Biochemist: The target is ribonuclease P protein component 4 from a Candidatus Lokiarchaeota archaeon: MTRGKKRIWKNIKDRASNQIDSYFDEIDKIYQKDMNLANRYLAICRNIGMRCKVRIPRNKKILICNNCKKLLIPGKTARVRVRHNKRTHVTITCLNCKNFKRYYVEKKQGSK

The starting minibinder is: MSPELERLVRELERLLDRRWDRFFRELERELEKDPGGSPEIERIFERSDRERKRDQKRIFRLHRRILEALQ

Predicted starting complex, target first:
């Protein structure tokens, strides 16, 4: 990709990221009142990301089910459990499609 | 979701899709002529920004109406 095209795409991605952030702010206002509407806004964000080749930031991506693409809200649309088997980890289960993710807790530096 | 709320959300979706469609159509056409880019690229971005700002008032009113309909 030429230097000119890299600059063009960076500009596109920056604009898309700002728009995605704005729509996540609206999702925060909506999801408590109407989860279906919040998921429509989430679909908007995902569409923008796909068109502009922008990954949704990790801190927001964790709120999206990998399988059904719906919002993961602890205690409402997702169950979060801490497990201590072998390695401590957090399991997030989507209550819509039953898909789940595991996140392992990092060990402290200096482990013996 | 109410019929009014559904109509407002569809209008929001359509406004956003149309602006991105026009932007990418213009960008793709210009890059086909000059793959390295040209001064017209900056004008394409400027037009898209003017459209975004114009649409922002309408989008803001749609968001407000959507939130009012949820109350």
């Amino acid at each position: 990709m030429t230097r000119g095209k890299k600059r063009i795409w960076k500009n596109i991605k920056d604009r898309a990221s700002n728009q995605i952030d704005s729509y996540f702010d609206e999702i925060d206002k909506i999801y408590q009142k109407d989860m279906n509407l919040a998921n429509r806004y989430l679909a908007i964000c995902r569409n923008i990301g796909m068109r502009c080749k922008v990954r949704i930031p990790r801190n927001k991506k964790i709120l999206i089910c990998n399988n059904c693409k719906k919002l993961l809200i602890p205690g409402k649309t997702a169950r979060v459990r801490v497990r201590h088997n072998k390695r401590t980890h957090v399991t997030i289960t989507c209550l819509n499609c039953k898909n789940f993710k595991r996140y392992y807790v990092e060990k402290k530096q200096g482990s013996k | 979701m109410s019929p009014e709320l559904e109509r407002l959300v569809r209008e929001l979706e359509r406004l956003l899709d149309r602006r991105w469609d026009r932007f990418f159509r213009e960008l793709e056409r210009e890059l086909e002529k000059d793959p390295g880019g040209s001064p017209e690229i900056e004008r394409i971005f400027e037009r898209s920004d003017r459209e975004r700002k114009r649409d922002q008032k309408r989008i803001f009113r749609l968001h407000r109406r959507i939130l009012e309909a949820l109350q």

Where do they meet?

Structural biologist: The binder's two helices lie across a helical face of the target. There, Ile8, Trp9, Ile12, Tyr23, Leu37 and Tyr41 offer hydrophobic surface, while Arg15, Arg40 and Arg51 supply positive charge. All structures and binding effects here are computed predictions, not measurements.

Biochemist: Tell me whether E6Q, W20Y, P35D and F45H together affect binding.

Structural biologist: They seem to: predicted binding weakens, and no reliable pose emerges. In the starting design, binder Glu6 pairs with target Arg40, Trp20 rests on target Ala16, Gln19 and Cys52, and Phe45 covers target Ile8 and Ile12. Pro35 is peripheral. Smaller, more polar rings may cover those surfaces less well.

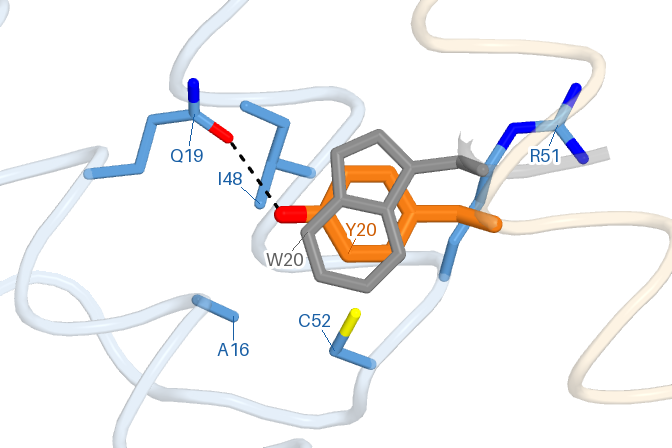
W20Y near target Ala16, Gln19 and Cys52, with the old side chain gray, the new one orange and target residues blue. The close-ups each come from a single predicted structure, whose polar contacts are dashed; the text follows the consensus of the predictions, so the two can differ.

Biochemist: Tell me if R10Q, G36K, D49L and H63Q compromise binding.

Structural biologist: Yes, severely, in the prediction, which leaves the pose uncertain. Removing binder Arg10 could ease repulsion from target Arg40, and Gly36 only grazes the target. But Leu49 cannot keep aspartate's salt bridge to target Arg15, and Gln63 lacks the ring that sits against target Tyr23 and Tyr41.

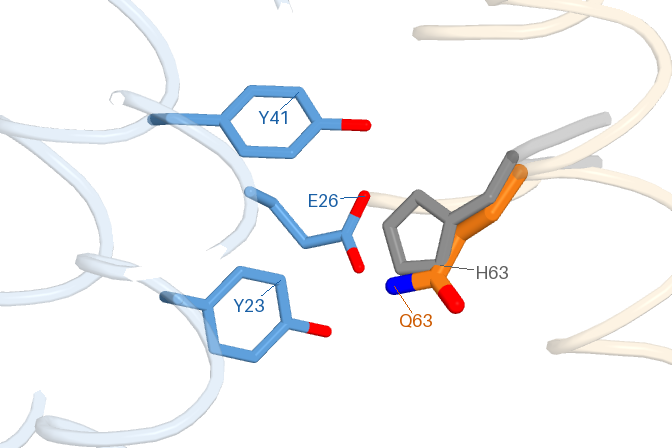
H63Q beside target Tyr23, Glu26 and Tyr41.

Biochemist: E13R with D49E: keep or toss?

Structural biologist: Toss; modelled binding is far worse, with no dependable pose. Binder Glu13 forms a salt bridge with target Arg40, so arginine would turn attraction into repulsion. That is the likelier cause, although D49E also lengthens the acid facing target Arg15.

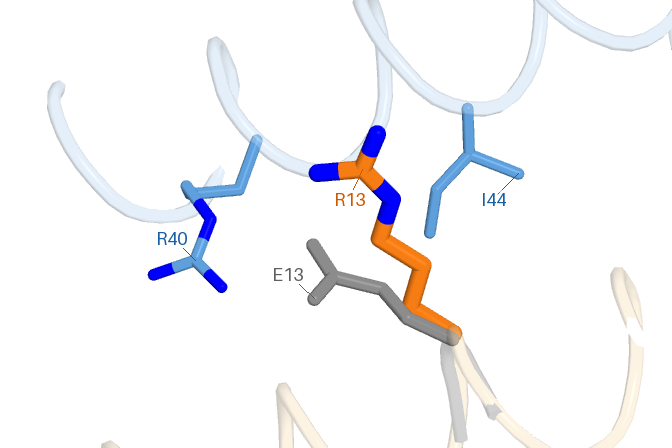
E13R near target Arg40 and Ile44, overlaid on the earlier design's pose.

Biochemist: Do E6L and R22Q reduce affinity?

Structural biologist: Yes, predicted affinity falls sharply, and the binder's placement is unclear. Leucine cannot make binder Glu6's salt bridge to target Arg40, while binder Arg22 has no lasting contact to lose. Neither replacement can be blamed alone.

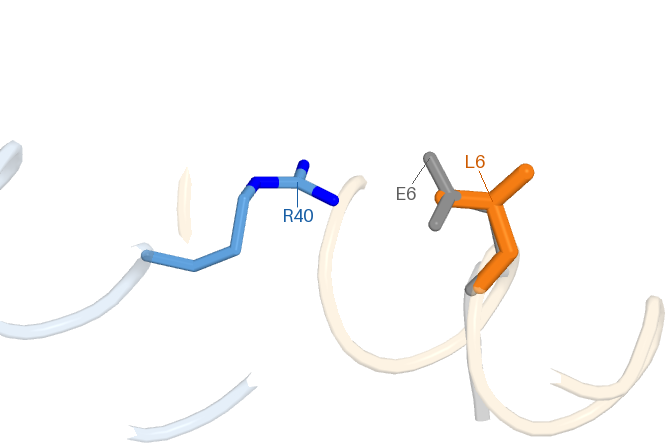
E6L near target Arg40, overlaid on the earlier design's pose.

Biochemist: Should F24A and L70F go into the affinity-maturation round?

Structural biologist: No; they are predicted to undermine binding badly, with no clear pose. Binder Phe24 lies against target Trp9, Ile12, Arg51 and Cys52, a span alanine cannot cover. Binder Leu70 nestles among target Ile30, Lys33, Asp34 and Leu37, where phenylalanine may be too bulky.

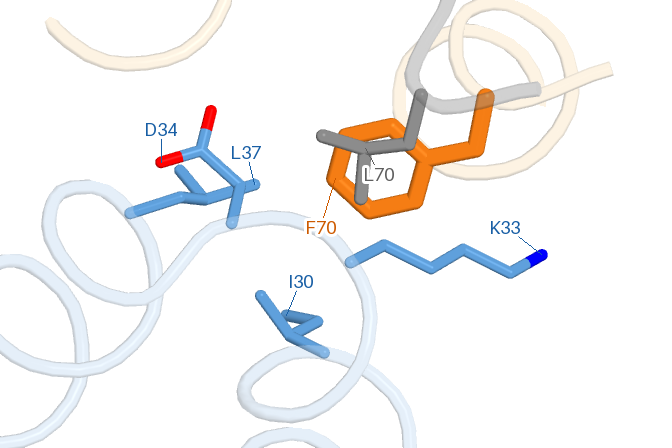
L70F among target Ile30, Lys33, Asp34 and Leu37.

Biochemist: Will E13L and H63P let the binder engage more strongly?

Structural biologist: No, much less strongly in the model, which finds no trustworthy pose. Binder position 13 loses the charge that pairs with target Arg40. Proline cannot supply His63's hydrogen bond to target Tyr41 and may also distort the binder's second helix.

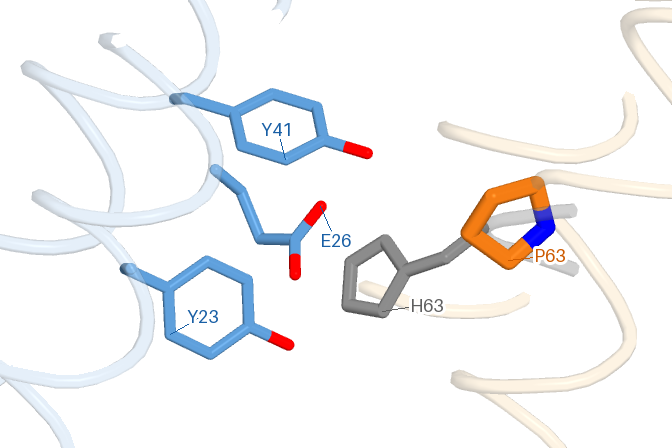
H63P near target Tyr23, Glu26 and Tyr41, overlaid on the earlier design's pose.

Biochemist: Do D21L, F24R, F45L and L67M affect binding?

Structural biologist: They seem to: predicted binding weakens. Binder Leu21 gives up aspartate's salt bridge to target Arg51. Arg24 hydrogen-bonds to that arginine's backbone, but loses the packing on target Trp9 and Ile12 and approaches the like charge of target Lys53. Of phenylalanine's partners, Leu45 keeps only target Ile8, while position 67 shifts from target Lys29 to Ile30. The new contacts apparently don't repay the lost aromatic coverage and charge pairing.

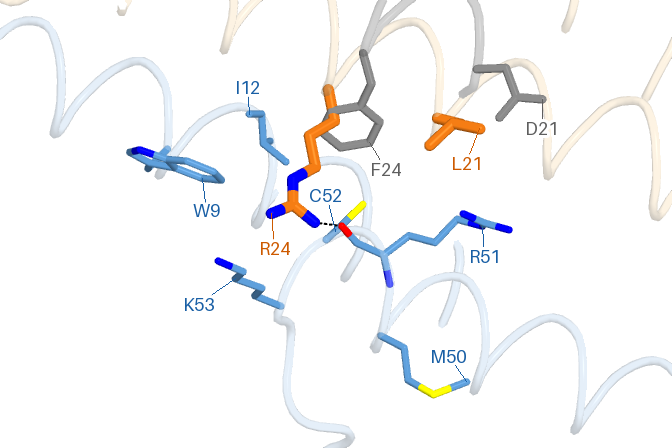
F24R and D21L near target Trp9, Ile12, Arg51 and Lys53.

Biochemist: Tell me if R10H and H63N compromise binding.

Structural biologist: Yes, heavily, by prediction, and the pose is unresolved. His10 should lessen the binder's repulsion from target Arg40, so suspicion falls on Asn63, which may be too small to span target Tyr23 and Tyr41 as histidine does.

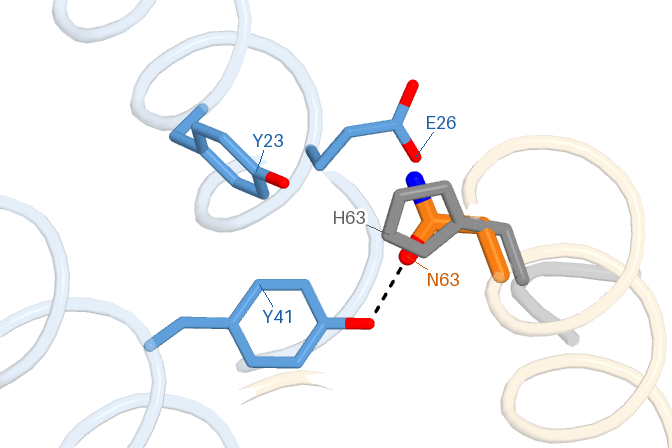
H63N beside target Tyr23, Glu26 and Tyr41.

Biochemist: R19T with W20E: keep or toss?

Structural biologist: Toss; computed binding is much worse, without a credible pose. Binder Arg19 merely brushes target Gln19, whereas Trp20 both packs against it and hydrogen-bonds to it. Trading that broad ring for a small charged group probably costs more.

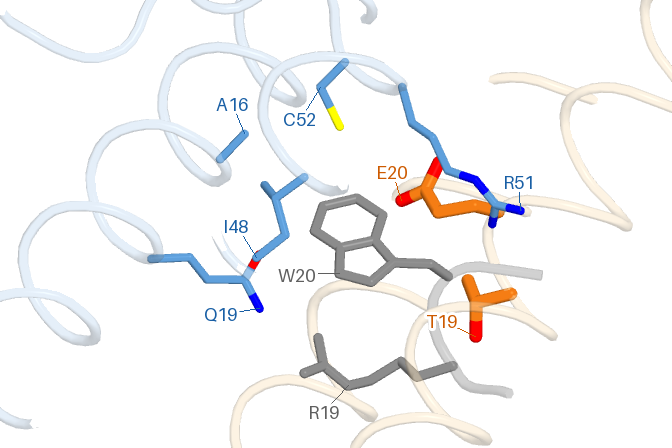
W20E and R19T near target Ala16, Gln19 and Cys52.

Biochemist: Do P35E and F45Y reduce affinity?

Structural biologist: Yes, predicted affinity decreases. Binder Glu35 makes no stable contact where proline made little. Tyr45 hydrogen-bonds to the backbone of target Ile8, but loses phenylalanine's packing on target Ile12 and Arg15. Binder Arg52 also comes near that Arg15, so repulsion may contribute.

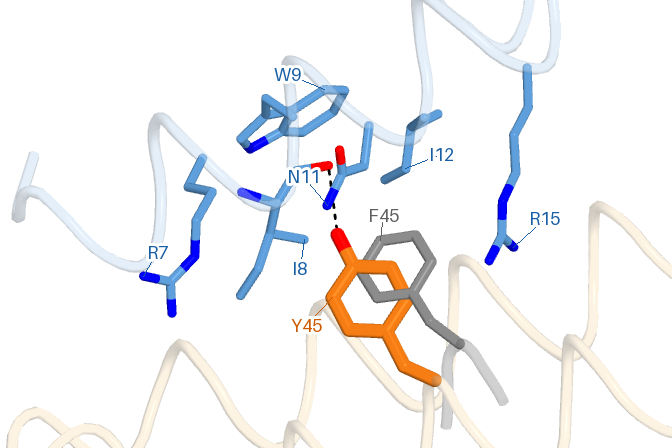
F45Y near target Ile8, Asn11, Ile12 and Arg15.

Biochemist: Should V9A and W20Y go into the maturation round?

Structural biologist: No; modelled binding suffers greatly, and no pose is convincing. Alanine shrinks the binder valine that touches target Leu37 and Arg40, and tyrosine offers less surface than Trp20. Both plausibly loosen the packing. The starting design remains the current lead.

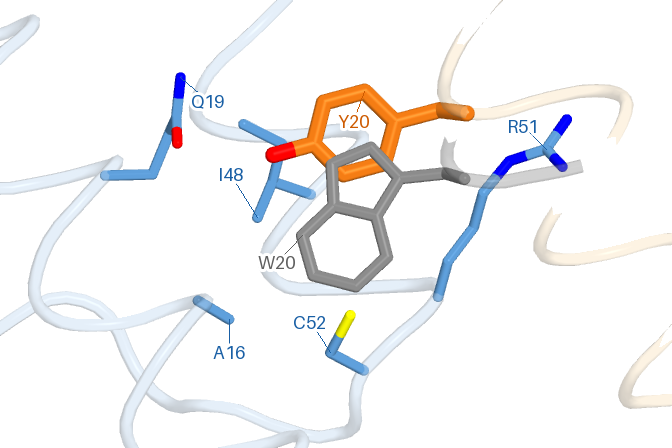
W20Y beside target Ala16, Gln19 and Cys52.

Biochemist: Will F23L and R52E let the binder engage more strongly?

Structural biologist: Yes, far more strongly in the prediction, and this variant becomes the current lead. Binder Leu23 loses phenylalanine's contact with target Ile12, but Leu27 now packs there, and Trp20 gains target Arg15. Binder His63 lets go of target Tyr41. Position 52 has no persistent contact before or after, so the contacts don't readily explain the gain. Swapping a base for an acid may simply suit this positive face.

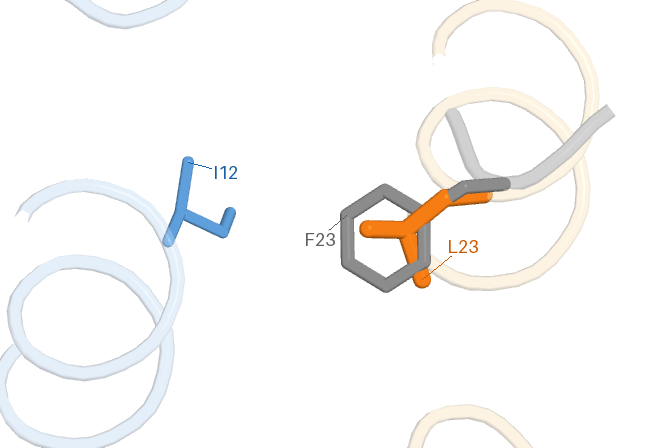
F23L beside target Ile12.

Biochemist: Tell me whether E13D and D49P affect binding.

Structural biologist: They seem to: predicted binding weakens drastically, with no settled pose. Binder Asp13 keeps the charge but may be too short to reach target Arg40 and Ile44. Pro49 removes the acid paired with target Arg15 and may kink the helix.

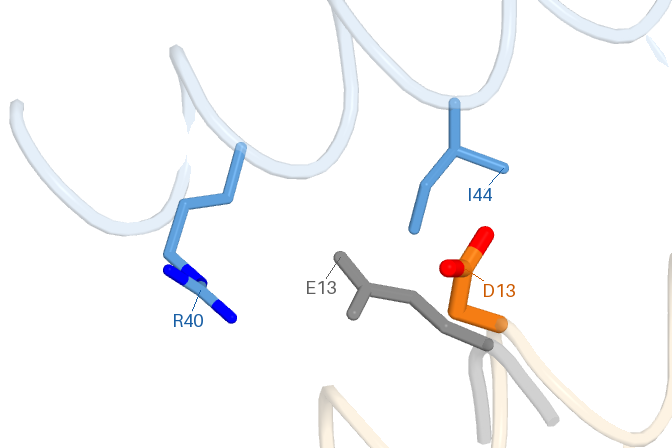
E13D near target Arg40 and Ile44.

Biochemist: Do E6I and R19Q compromise binding?

Structural biologist: Yes, modelled binding is weaker. Binder Ile6 loses the salt bridge to target Arg40, while the binder's new Gln19 hydrogen-bonds to the target's Gln19, which arginine only skimmed. Binder Glu52 gains a salt bridge to target Arg15, but Asp17 loses its hydrogen bond to target Asn47. These mixed changes give no clear cause.

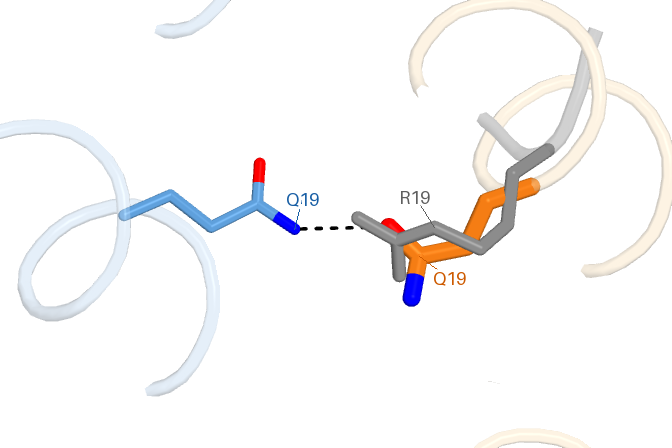
R19Q beside target Gln19.

Biochemist: D21S with L67H: keep or toss?

Structural biologist: Keep; predicted binding improves, and both join the current lead. Binder Ser21 replaces a salt bridge to target Arg51 with a hydrogen bond, so a neutral polar group seems sufficient. His67 has no regular contact, and leucine there hardly reached target Ile30. The gain may come from packing elsewhere, since binder Leu12 now meets target Ile44 and Leu23 meets target Ile12.

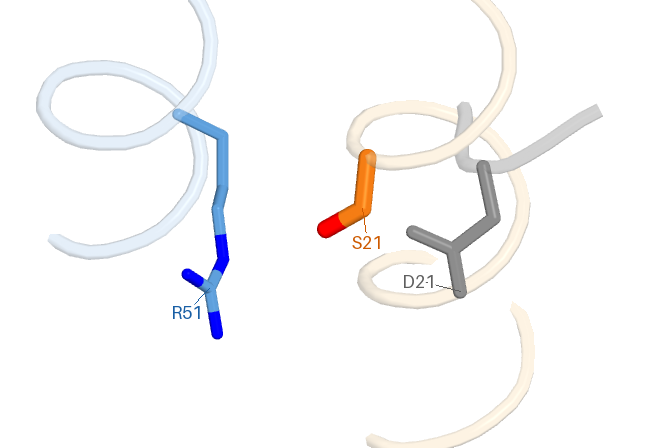
D21S beside target Arg51.

Biochemist: Do M1H and E28F reduce affinity?

Structural biologist: Yes, predicted affinity drops steeply. Binder Met1 lies on target Leu37 and Arg40, whereas histidine only grazes target Asp34. Binder Glu28 rests against target Trp9, and phenylalanine fails to hold that contact despite being more hydrophobic. The new packing of binder Leu12 and Leu23 also disappears, suggesting that changes at the edges can unsettle the middle.

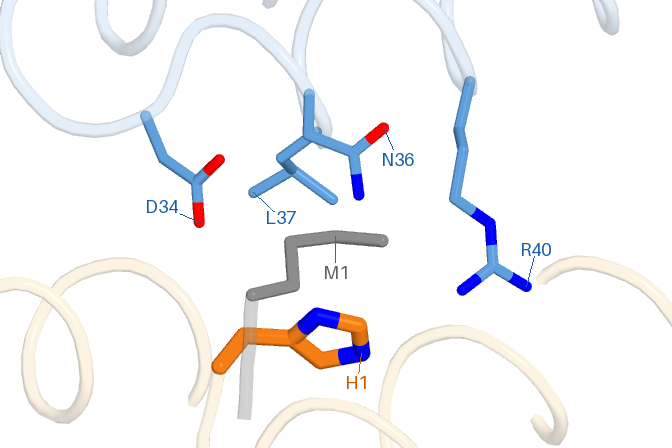
M1H near target Asp34, Leu37 and Arg40.

Biochemist: Should E6L, L12I, S48A and H63F go into the maturation round?

Structural biologist: Yes; they are predicted to boost binding, and all join the current lead. Binder His63 hydrogen-bonds to and packs on target Tyr23. Phe63 gives up that bond but covers target Tyr23, Glu26 and Tyr41, plausibly a better fit for an aromatic patch. Binder Glu52 also pairs with target Arg15, which Ala48 now brushes. Leu6 surrenders the salt bridge to target Arg40, and Ile12 withdraws from both tyrosines. No single replacement can claim the gain, but E6L, earlier part of a poor variant, is evidently tolerated here.

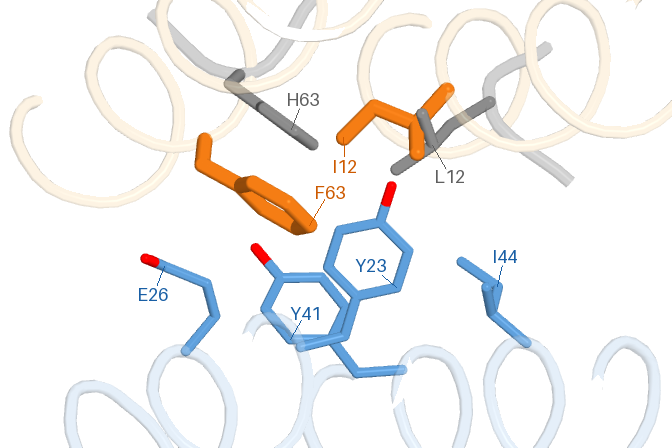
H63F and L12I near target Tyr23, Glu26, Tyr41 and Ile44.

Biochemist: Which design is best overall?

Structural biologist: That last variant, with a confidently modelled interface and far better predicted binding than the start. It carries E6L, L12I, D21S, F23L, S48A, R52E, H63F and L67H: MSPELLRLVREIERLLDRRWSRLFRELERELEKDPGGSPEIERIFERADREEKRDQKRIFRLFRRIHEALQ

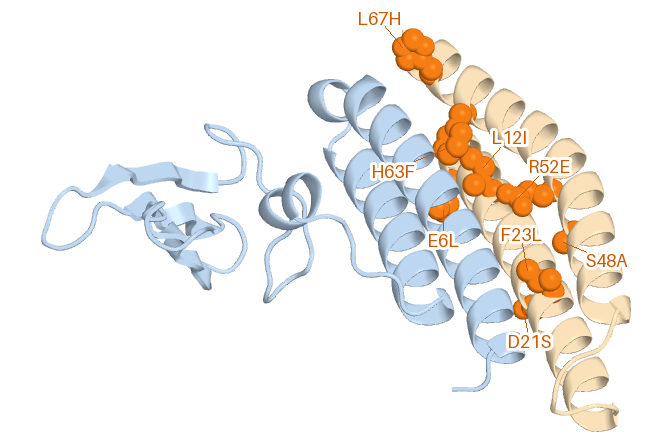
The final complex, target pale blue and binder pale orange, with side chains that differ from the start as orange spheres.

Biochemist: So what does this target want from a binder?

Structural biologist: The predictions favor broad nonpolar rings, though every replacement came with others, so each preference is an inference. Binder Trp20 covers the patch around target Ala16, Gln19 and Cys52, Phe24 meets target Trp9 and Ile12, Phe45 meets target Ile8, and Phe60 and Phe63 meet target Tyr23. Aliphatic side chains at binder positions 1, 9, 27 and 70 extend the packing.

They also favor acids facing the target's arginines: binder Glu13 for Arg40, Asp17 for Arg51, and Asp49 and Glu52 for Arg15. Serine serves at binder position 21, and the acid at position 6 can be spared in the right company.

They disfavor smaller or more polar side chains at binder positions 20, 24 and 45, reversing, removing or shortening the acid at 13, small polar residues at 63, and proline within the contacting helices.